Researcher: The target is an HNH domain-containing protein from metagenomes.

Target sequence: MKRTLINKKSKRPIKKLKAEAWRLFSLFIRMRDCLRTTGSVEYGECITCNNTLPFEELQAGHFIPGRHNTNLFSEKGVHAQCKRCNLFLGGNQLEYRRQIIKLYGEGYDEVLEEENKIGKKSSVDELEAIIKFLKEKIKLLEI

Starting minibinder: MATPEERRAAREELDRVKKESAPAFDAFLADPTNERLYRRATLLIRENVRHVAVLEPEGRPLSDEELDRKVAKRIEVMDDMIEESRQ

A model of the two together, with the target as the first chain:
């Protein structure tokens, strides 16, 4: 046998890790925002229309649209949104900007826009670290 | 850049469009094969896109061609959602 055993590599495709990281991130965002807006993980307010919805009817919606790594896991760039705002109104961007400023201060909307220009791709190691971090954050919110 | 008058008018129209949109989107989601509800939802999306473009920072009224392009993008998202609901 001539092949070396040091060639044993992770068999987790990066696509699968991104999907798990996103699942956990979406869960965390919705729990965080439910707790912030109602005090319970069972209900939360949509950040852009303020409608109160059961947890299972909320989605994690981005302030800066983007499907790939740039701001996918931004804790301040992603908040709970209803389907109307997130899917049909493209995130309800005018109200979302107002809420970002209200939550994080004048100019923070521009900070998020500048971070989006950087563009980056997550490695396997980075995604695994994100998954571990999110599991710990979620556990803390369940207390 | 849009004038203050254009921005004020767009804000008023956008508020009206949002109020009409909520029940229209709900009705469409409840009956997604209904072509009348689909047309109503897409018309409201078009008006939303029109007025948002005026109200964005440094925004301005869109040409019909610019509006058509932006609306097509939003409709793509909606059509994907309809397809997912059929699974």
């Amino acid at each position: 046998m001539k092949r070396t055993l040091i060639n044993k590599k992770s068999k987790r495709p990066i696509k699968k890790l991104k999907a798990e990281a996103w699942r956990l991130f979406s869960l965390f965002i919705r729990m965080r925002d439910c707790l912030r807006t109602t005090g319970s993980v069972e209900y939360g307010e949509c950040i852009t229309c303020n409608n109160t919805l059961p947890f299972e009817e909320l989605q994690a919606g981005h302030f800066i649209p983007g499907r790939h790594n740039t701001n996918l896991f931004s804790e301040k760039g992603v908040h709970a949104q209803c389907k109307r705002c997130n899917l049909f109104l493209g995130g309800n961007q005018l109200e979302y900007r107002r809420q970002i400023i209200k939550l994080y201060g004048e100019g923070y909307d521009e900070v998020l826009e500048e971070e989006n220009k950087i563009g980056k791709k997550s490695s396997v190691d980075e995604l695994e670290a994100i998954i571990k971090f999110l599991k710990e954050k979620i556990k803390l919110l369940e207390i | 850049m849009a004038t203050p008058e254009e921005r004020r008018a767009a804000r008023e129209e956008l508020d009206r469009v949002k109020k009409e949109s909520a029940p229209a989107f709900d009705a469409f989601l409840a009956d997604p094969t209904n072509e009348r509800l689909y047309r109503r939802a897409t018309l409201l999306i078009r008006e939303n896109v029109r007025h948002v473009a005026v109200l964005e920072p440094e925004g301005r009224p869109l040409s019909d061609e610019e509006l058509d392009r932006k609306v097509a993008k939003r409709i793509e998202v909606m059509d994907d959602m309809i397809e997912e609901s059929r699974q």

Modeller: Every structure and change in binding discussed here is predicted by computation rather than measured.

Researcher: What does R74Q, in the binder's third helix, do?

Modeller: It is predicted to stabilize the complex. Arg74 hydrogen-bonds to the backbone of target Leu89, while the shorter glutamine bonds to that of Phe88, and both rest against Gly90. Binder Met78 also gains packing with target Leu87, and binder Glu84 forms a salt bridge with target Arg67. This design becomes the template, the best so far, on which further substitutions are made.

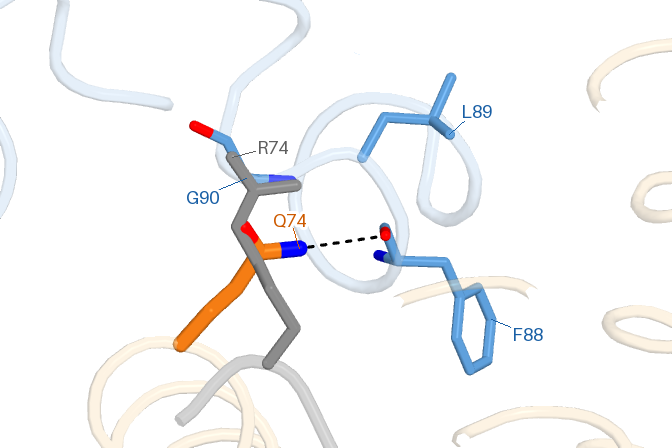
R74Q beside target Phe88, Leu89 and Gly90, with the old side chain gray, the new one orange and target residues blue. The close-ups each come from a single predicted structure, whose polar contacts are dashed; the text follows the consensus of the predictions, so the two can differ.

Researcher: What about L29H+E56P, in the first helix and a loop?

Modeller: The pair is computed to be strongly unfavorable. In the template, Leu29 lies against target Lys83 and Phe88, and Glu56 grazes target Leu94. The variant has no reliable placement, so its contacts are unknown. Polar histidine may suit Phe88 poorly, or proline may distort the loop.

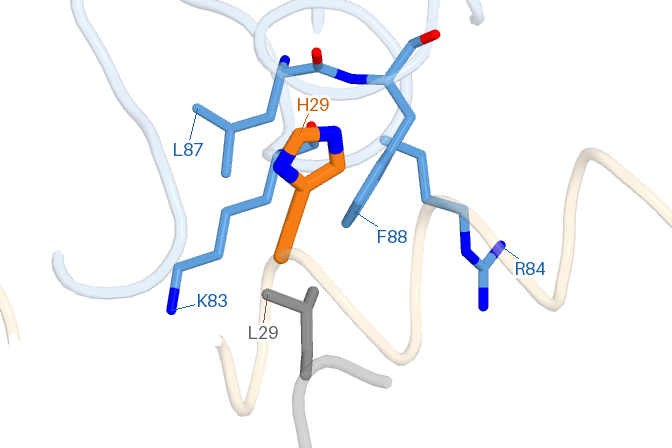
L29H overlaid on the earlier design's pose, near target Lys83, Arg84, Leu87 and Phe88.

Researcher: And F25A+M81S, in the first and third helices?

Modeller: Together they are predicted to stabilize the complex greatly. Phe25 covers target Phe88 and Leu89, whereas alanine meets only Phe88. Ser81 gives up methionine's contact with target Arg67, keeps Leu87 and hydrogen-bonds to Gln59. Binder Ala41 now reaches target Phe88, and binder Gln74 switches its backbone bonding to target Asn86 and Leu87. Smaller side chains may let the helices settle closer, though neither substitution can be credited alone. Both enter the template.

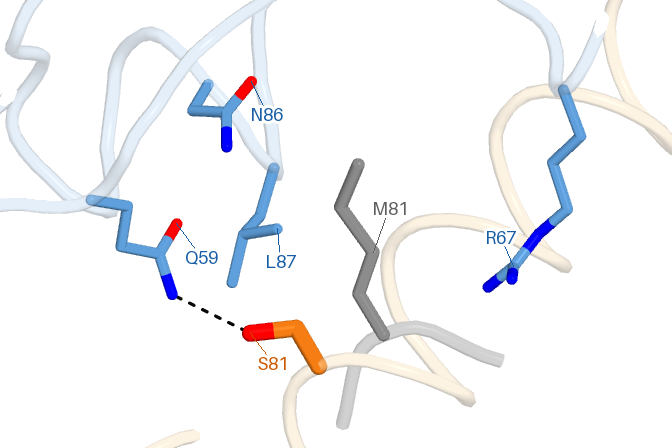
M81S with target Gln59, Arg67, Asn86 and Leu87.

Researcher: How does V52R+Q74A, in the second and third helices, fare?

Modeller: It is predicted to destabilize the complex severely, leaving no trustworthy arrangement. Val52 normally sits against target Leu94, a hydrophobic partner for which charged arginine seems ill suited. Alanine also cannot make Gln74's side-chain hydrogen bonds to the target backbone. Either change could be responsible.

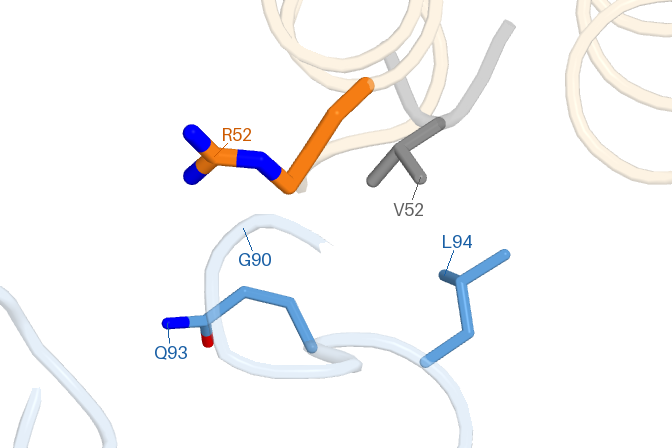
V52R near target Gly90, Gln93 and Leu94.

Researcher: What happens with E56L+Q74V?

Modeller: This design is computed to be highly unfavorable. In the binder loop, leucine contacts target Leu94 just as glutamate does. Val74, however, loses the bonds to the target's Asn86 and Leu87 backbone and only brushes Leu87 and Gly90. That suggests position 74 needs reach and a hydrogen-bond donor, although the loop substitution may contribute.

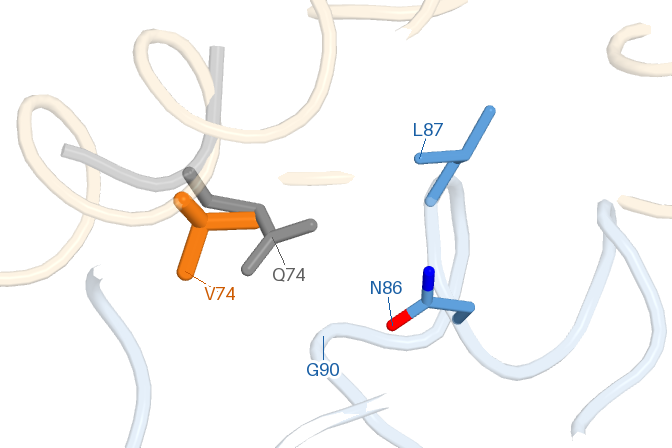
Q74V with target Asn86, Leu87 and Gly90.

Researcher: What of A25I+I45R, in the first and second helices?

Modeller: A large destabilization is predicted. Ala25 and Ile45 both touch target Phe88 in the template, but the variant cannot be positioned with confidence. Extra bulk and a charge around that aromatic ring are plausible causes, and this design does not separate them.

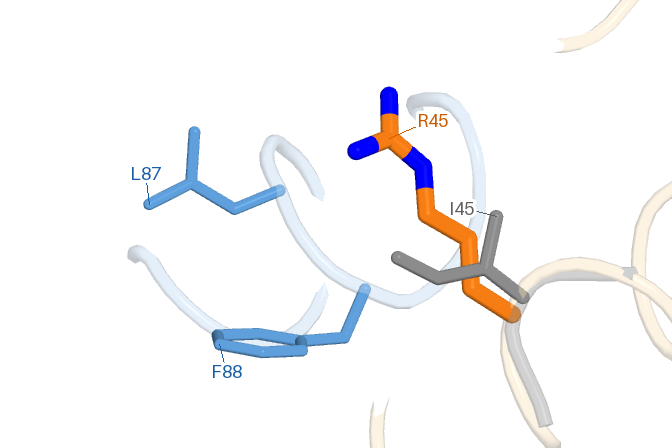
I45R overlaid on the earlier design's pose, beside target Leu87 and Phe88.

Researcher: How does S81F compare with the template?

Modeller: Predicted stability is about the same. Phenylalanine replaces serine's hydrogen bond to target Gln59 with packing against Trp22 and Gln59, and still touches Leu87. Meanwhile, binder Gln74 loses its backbone bonds and binder Met78 leaves target Leu87. The ring's broad surface may offset those losses. The template keeps serine.

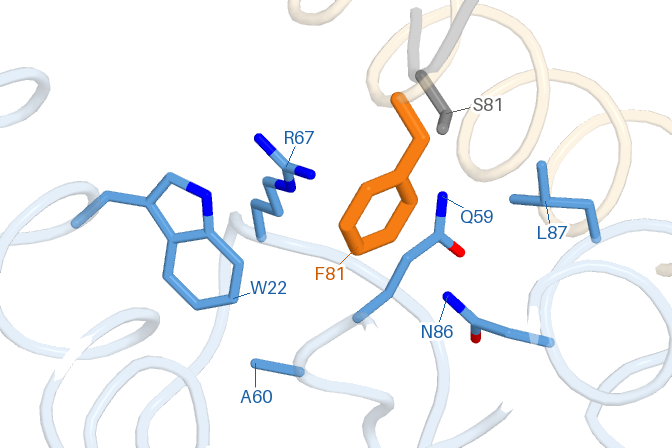
S81F among target residues including Trp22, Gln59 and Leu87.

Researcher: And S21Y, in the first helix?

Modeller: It is computed to be unfavorable. Ser21 scarcely reaches target Leu89, while tyrosine lies against Phe88 and Leu89 and hydrogen-bonds to the Phe88 backbone. These added contacts do not explain the result.

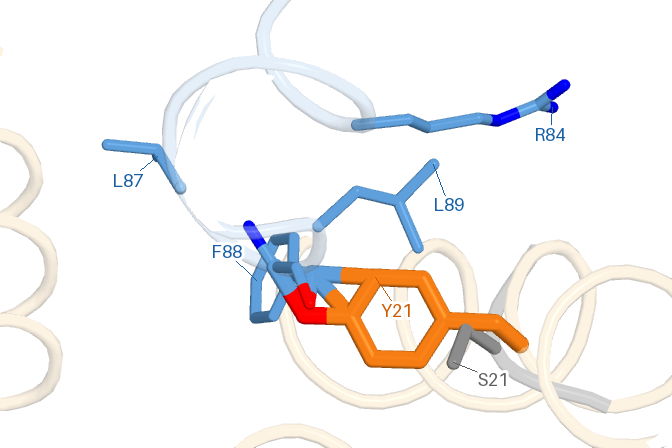
S21Y with target Arg84, Leu87, Phe88 and Leu89.

Researcher: What does S81V do?

Modeller: Valine is predicted to destabilize the complex sharply. It keeps contact with target Leu87 but loses the bond to Gln59, and binder Met78 comes away from Leu87. Serine and phenylalanine each engage Gln59 in their own way, so valine may fall short because it has neither the hydroxyl of one nor the reach of the other.

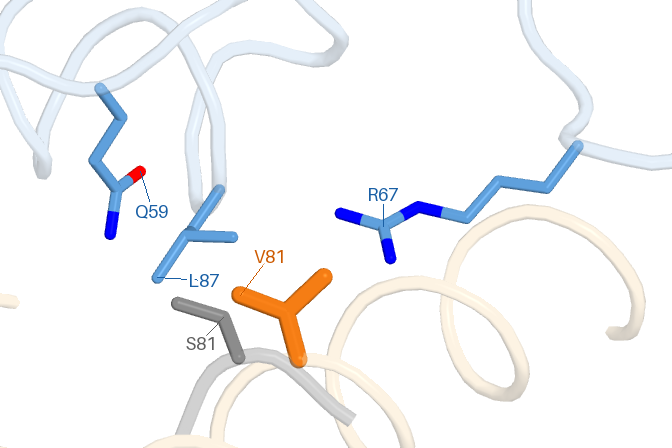
S81V beside target Gln59, Arg67 and Leu87.

Researcher: What about M78A, one turn away in the same helix?

Modeller: That substitution is computed to be very unfavorable. Methionine spans target Leu87 and Phe88, while alanine reaches only Leu87. Hydrogen bonds from binder Gln74 to target Leu87 and from binder Ser81 to target Gln59 also disappear. New contacts elsewhere along the helix, with target Gly66, Arg67 and Leu87, apparently cannot replace the long hydrophobic side chain.

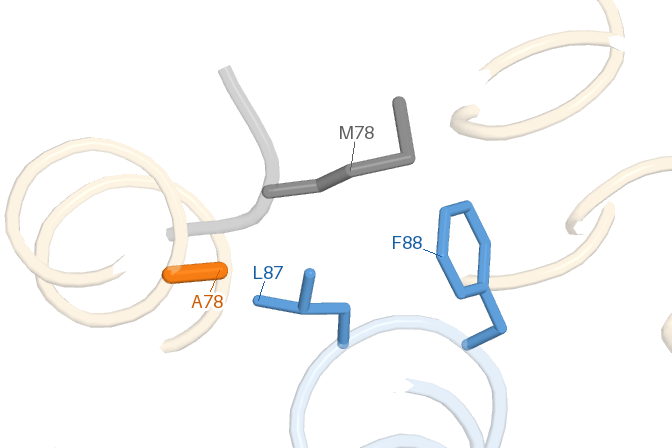
M78A with target Leu87 and Phe88.

Researcher: And Q74R, which restores the starting residue?

Modeller: It is predicted to stabilize the complex, and joins the template. In place of glutamine's bonds to target Asn86 and Leu87, arginine bonds to Gln93 and the Gly90 backbone while lying against Pro65 and Gly90. Binder Val52 also gains contact with target Gln93. Since glutamine is favored before F25A+M81S and arginine after, that pair probably changes which partners position 74 can reach.

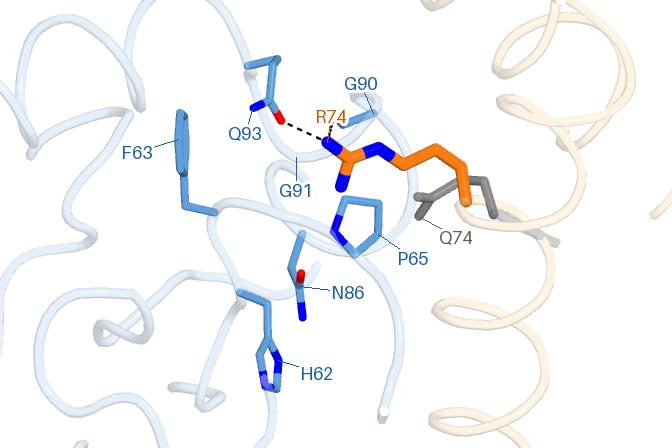
Q74R among target residues including Pro65, Asn86, Gly90 and Gln93.

Researcher: How does A25Y fare?

Modeller: Tyrosine is computed to be strongly unfavorable. Ala25 fits against target Phe88, whereas the variant yields no dependable binding geometry. As a lone substitution, it supports the inference that this spot has little room for a large ring.

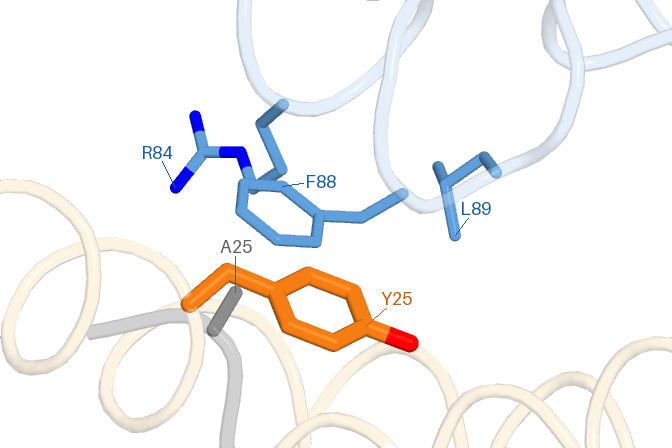
A25Y near target Arg84, Phe88 and Leu89.

Researcher: What about A25M+A41W, in the first and second helices?

Modeller: The complex is predicted to be greatly destabilized. Both alanines touch target Phe88, as do their replacements. Met25 adds target Arg84, and Trp41 adds packing and a backbone bond with target Leu87. Yet binder Lys18 loses its bond to target Asn92, and binder Ala22 and Asp26 lose target Arg84. The combined bulk seems to displace the first helix.

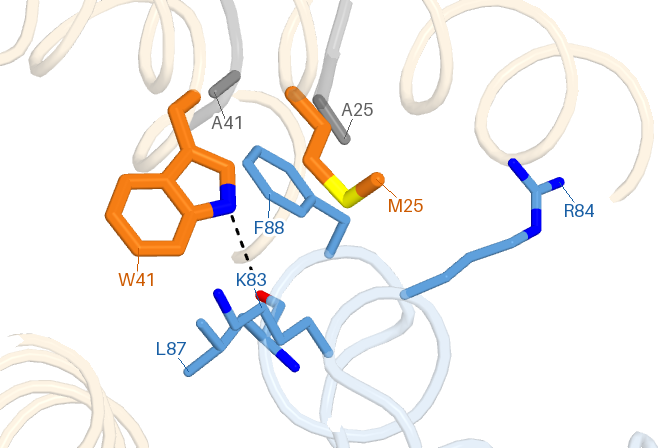
A25M+A41W with target Lys83, Arg84, Leu87 and Phe88.

Researcher: And I45V+N48D, both in the second helix?

Modeller: This pair is computed to be unfavorable. Valine retains isoleucine's contact with target Phe88, but Asp48 loses asparagine's hydrogen bond to the target Leu89 backbone, perhaps because aspartate lacks the amide donor. Binder Lys18 bonds to that backbone instead of target Asn92, and binder Met78 loses target Leu87. The cost cannot be assigned to either substitution alone.

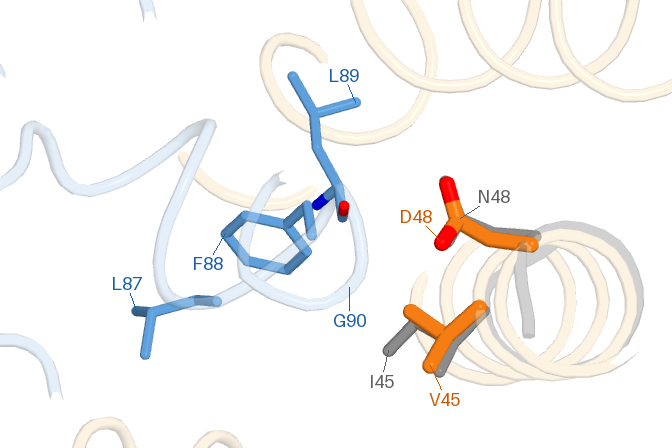
I45V+N48D beside target Leu87, Phe88, Leu89 and Gly90.

Researcher: What does D80E, in the third helix, change?

Modeller: It is predicted to be neutral. Aspartate only skims target Arg67, and the longer glutamate forms a salt bridge with it. Such pairs often add little when water competes for the charges, which may apply here. Asp80 stays.

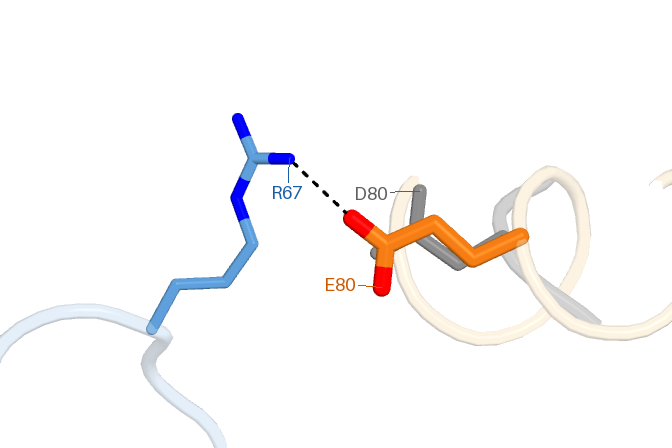
D80E with target Arg67.

Researcher: What about P57W+D80W, in the loop and third helix?

Modeller: They are predicted to destabilize the complex substantially. Pro57 rests on target Arg97, but Trp57 meets target Pro65 instead. Trp80 loses aspartate's light touch on target Arg67 and finds no stable partner. Binder Val52 leaves target Leu94, and binder Arg74 loses target Pro65 and Gln93, suggesting that the whole binder shifts.

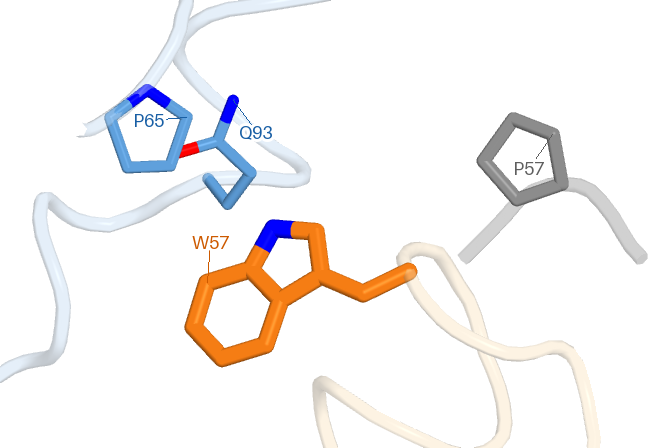
P57W near target Pro65 and Gln93, with the old binder overlaid on the new pose.

Researcher: How does I45L compare?

Modeller: Computed stability is essentially unchanged. Isoleucine sits against target Phe88, while leucine makes only glancing contact with Leu87, Phe88 and Gly90, and binder Met78 loses target Leu87. Position 45 seems to tolerate looser packing from a similar hydrophobic residue. The template retains isoleucine.

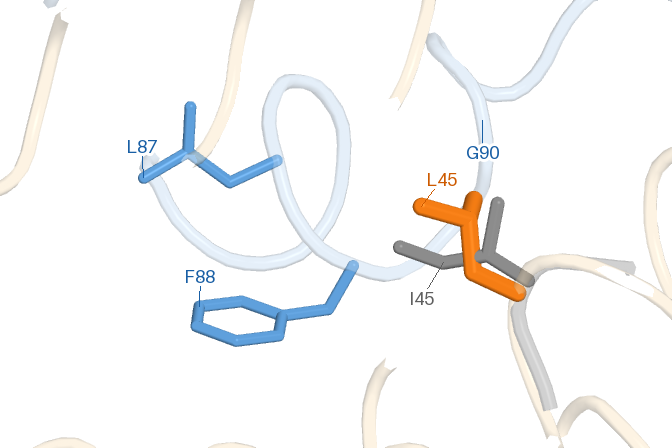
I45L with target Leu87, Phe88 and Gly90.

Researcher: And D26E, in the first helix?

Modeller: The prediction shows no appreciable change, so Asp26 stays. Both acids form a salt bridge with target Arg84, whose flexible side chain presumably accommodates either length.

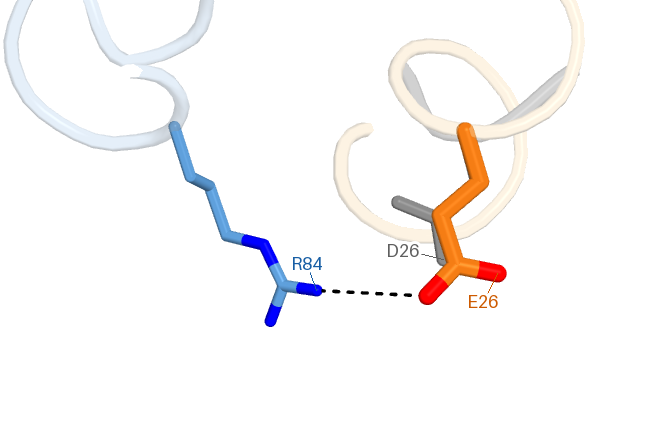
D26E with target Arg84.

Researcher: Which design is best overall?

Modeller: The one carrying F25A+M81S, with position 74 returned to arginine. It is computed to be far more favorable than the start, and its interface is predicted with confidence.

Final sequence: MATPEERRAAREELDRVKKESAPAADAFLADPTNERLYRRATLLIRENVRHVAVLEPEGRPLSDEELDRKVAKRIEVMDDSIEESRQ

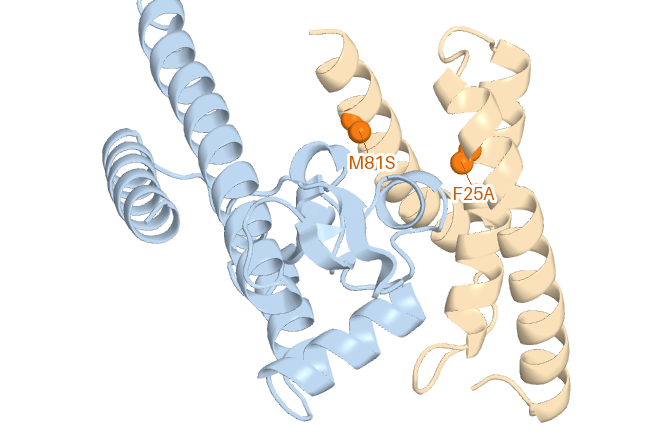
The final complex, with the target pale blue, the binder pale orange and the side chains changed by F25A+M81S as orange spheres.

Researcher: What does this target want from a binder?

Modeller: The predictions favor a close hydrophobic fit around target Leu87 and Phe88. On the binder, that means small alanines at 25 and 41, larger nonpolar residues at 28, 29 and 45, and a long methionine at 78. Binder Val52 and Leu55 cover a second hydrophobic spot at target Leu94, with binder Pro57 against target Arg97.

Polar contacts surround this core in the favored model. Binder Asn48 bonds to the target Leu89 backbone, binder Lys18 bonds to target Asn92, and either acid at binder position 26 pairs with target Arg84. Position 74 favors a long hydrogen-bond donor, preferably arginine once Ala25 and Ser81 are present. Position 81 does best with a side chain that engages target Gln59, whether serine or phenylalanine.

The predictions disfavor tyrosine at binder position 21 or 25, alanine at 78 and valine at 81. Less certainly, because those substitutions come in pairs, they also disfavor crowding target Phe88, putting arginine against the hydrophobic spots, and shortening binder residue 74 to a nonpolar side chain. Added contacts alone do not ensure better predicted binding, especially when existing ones are lost.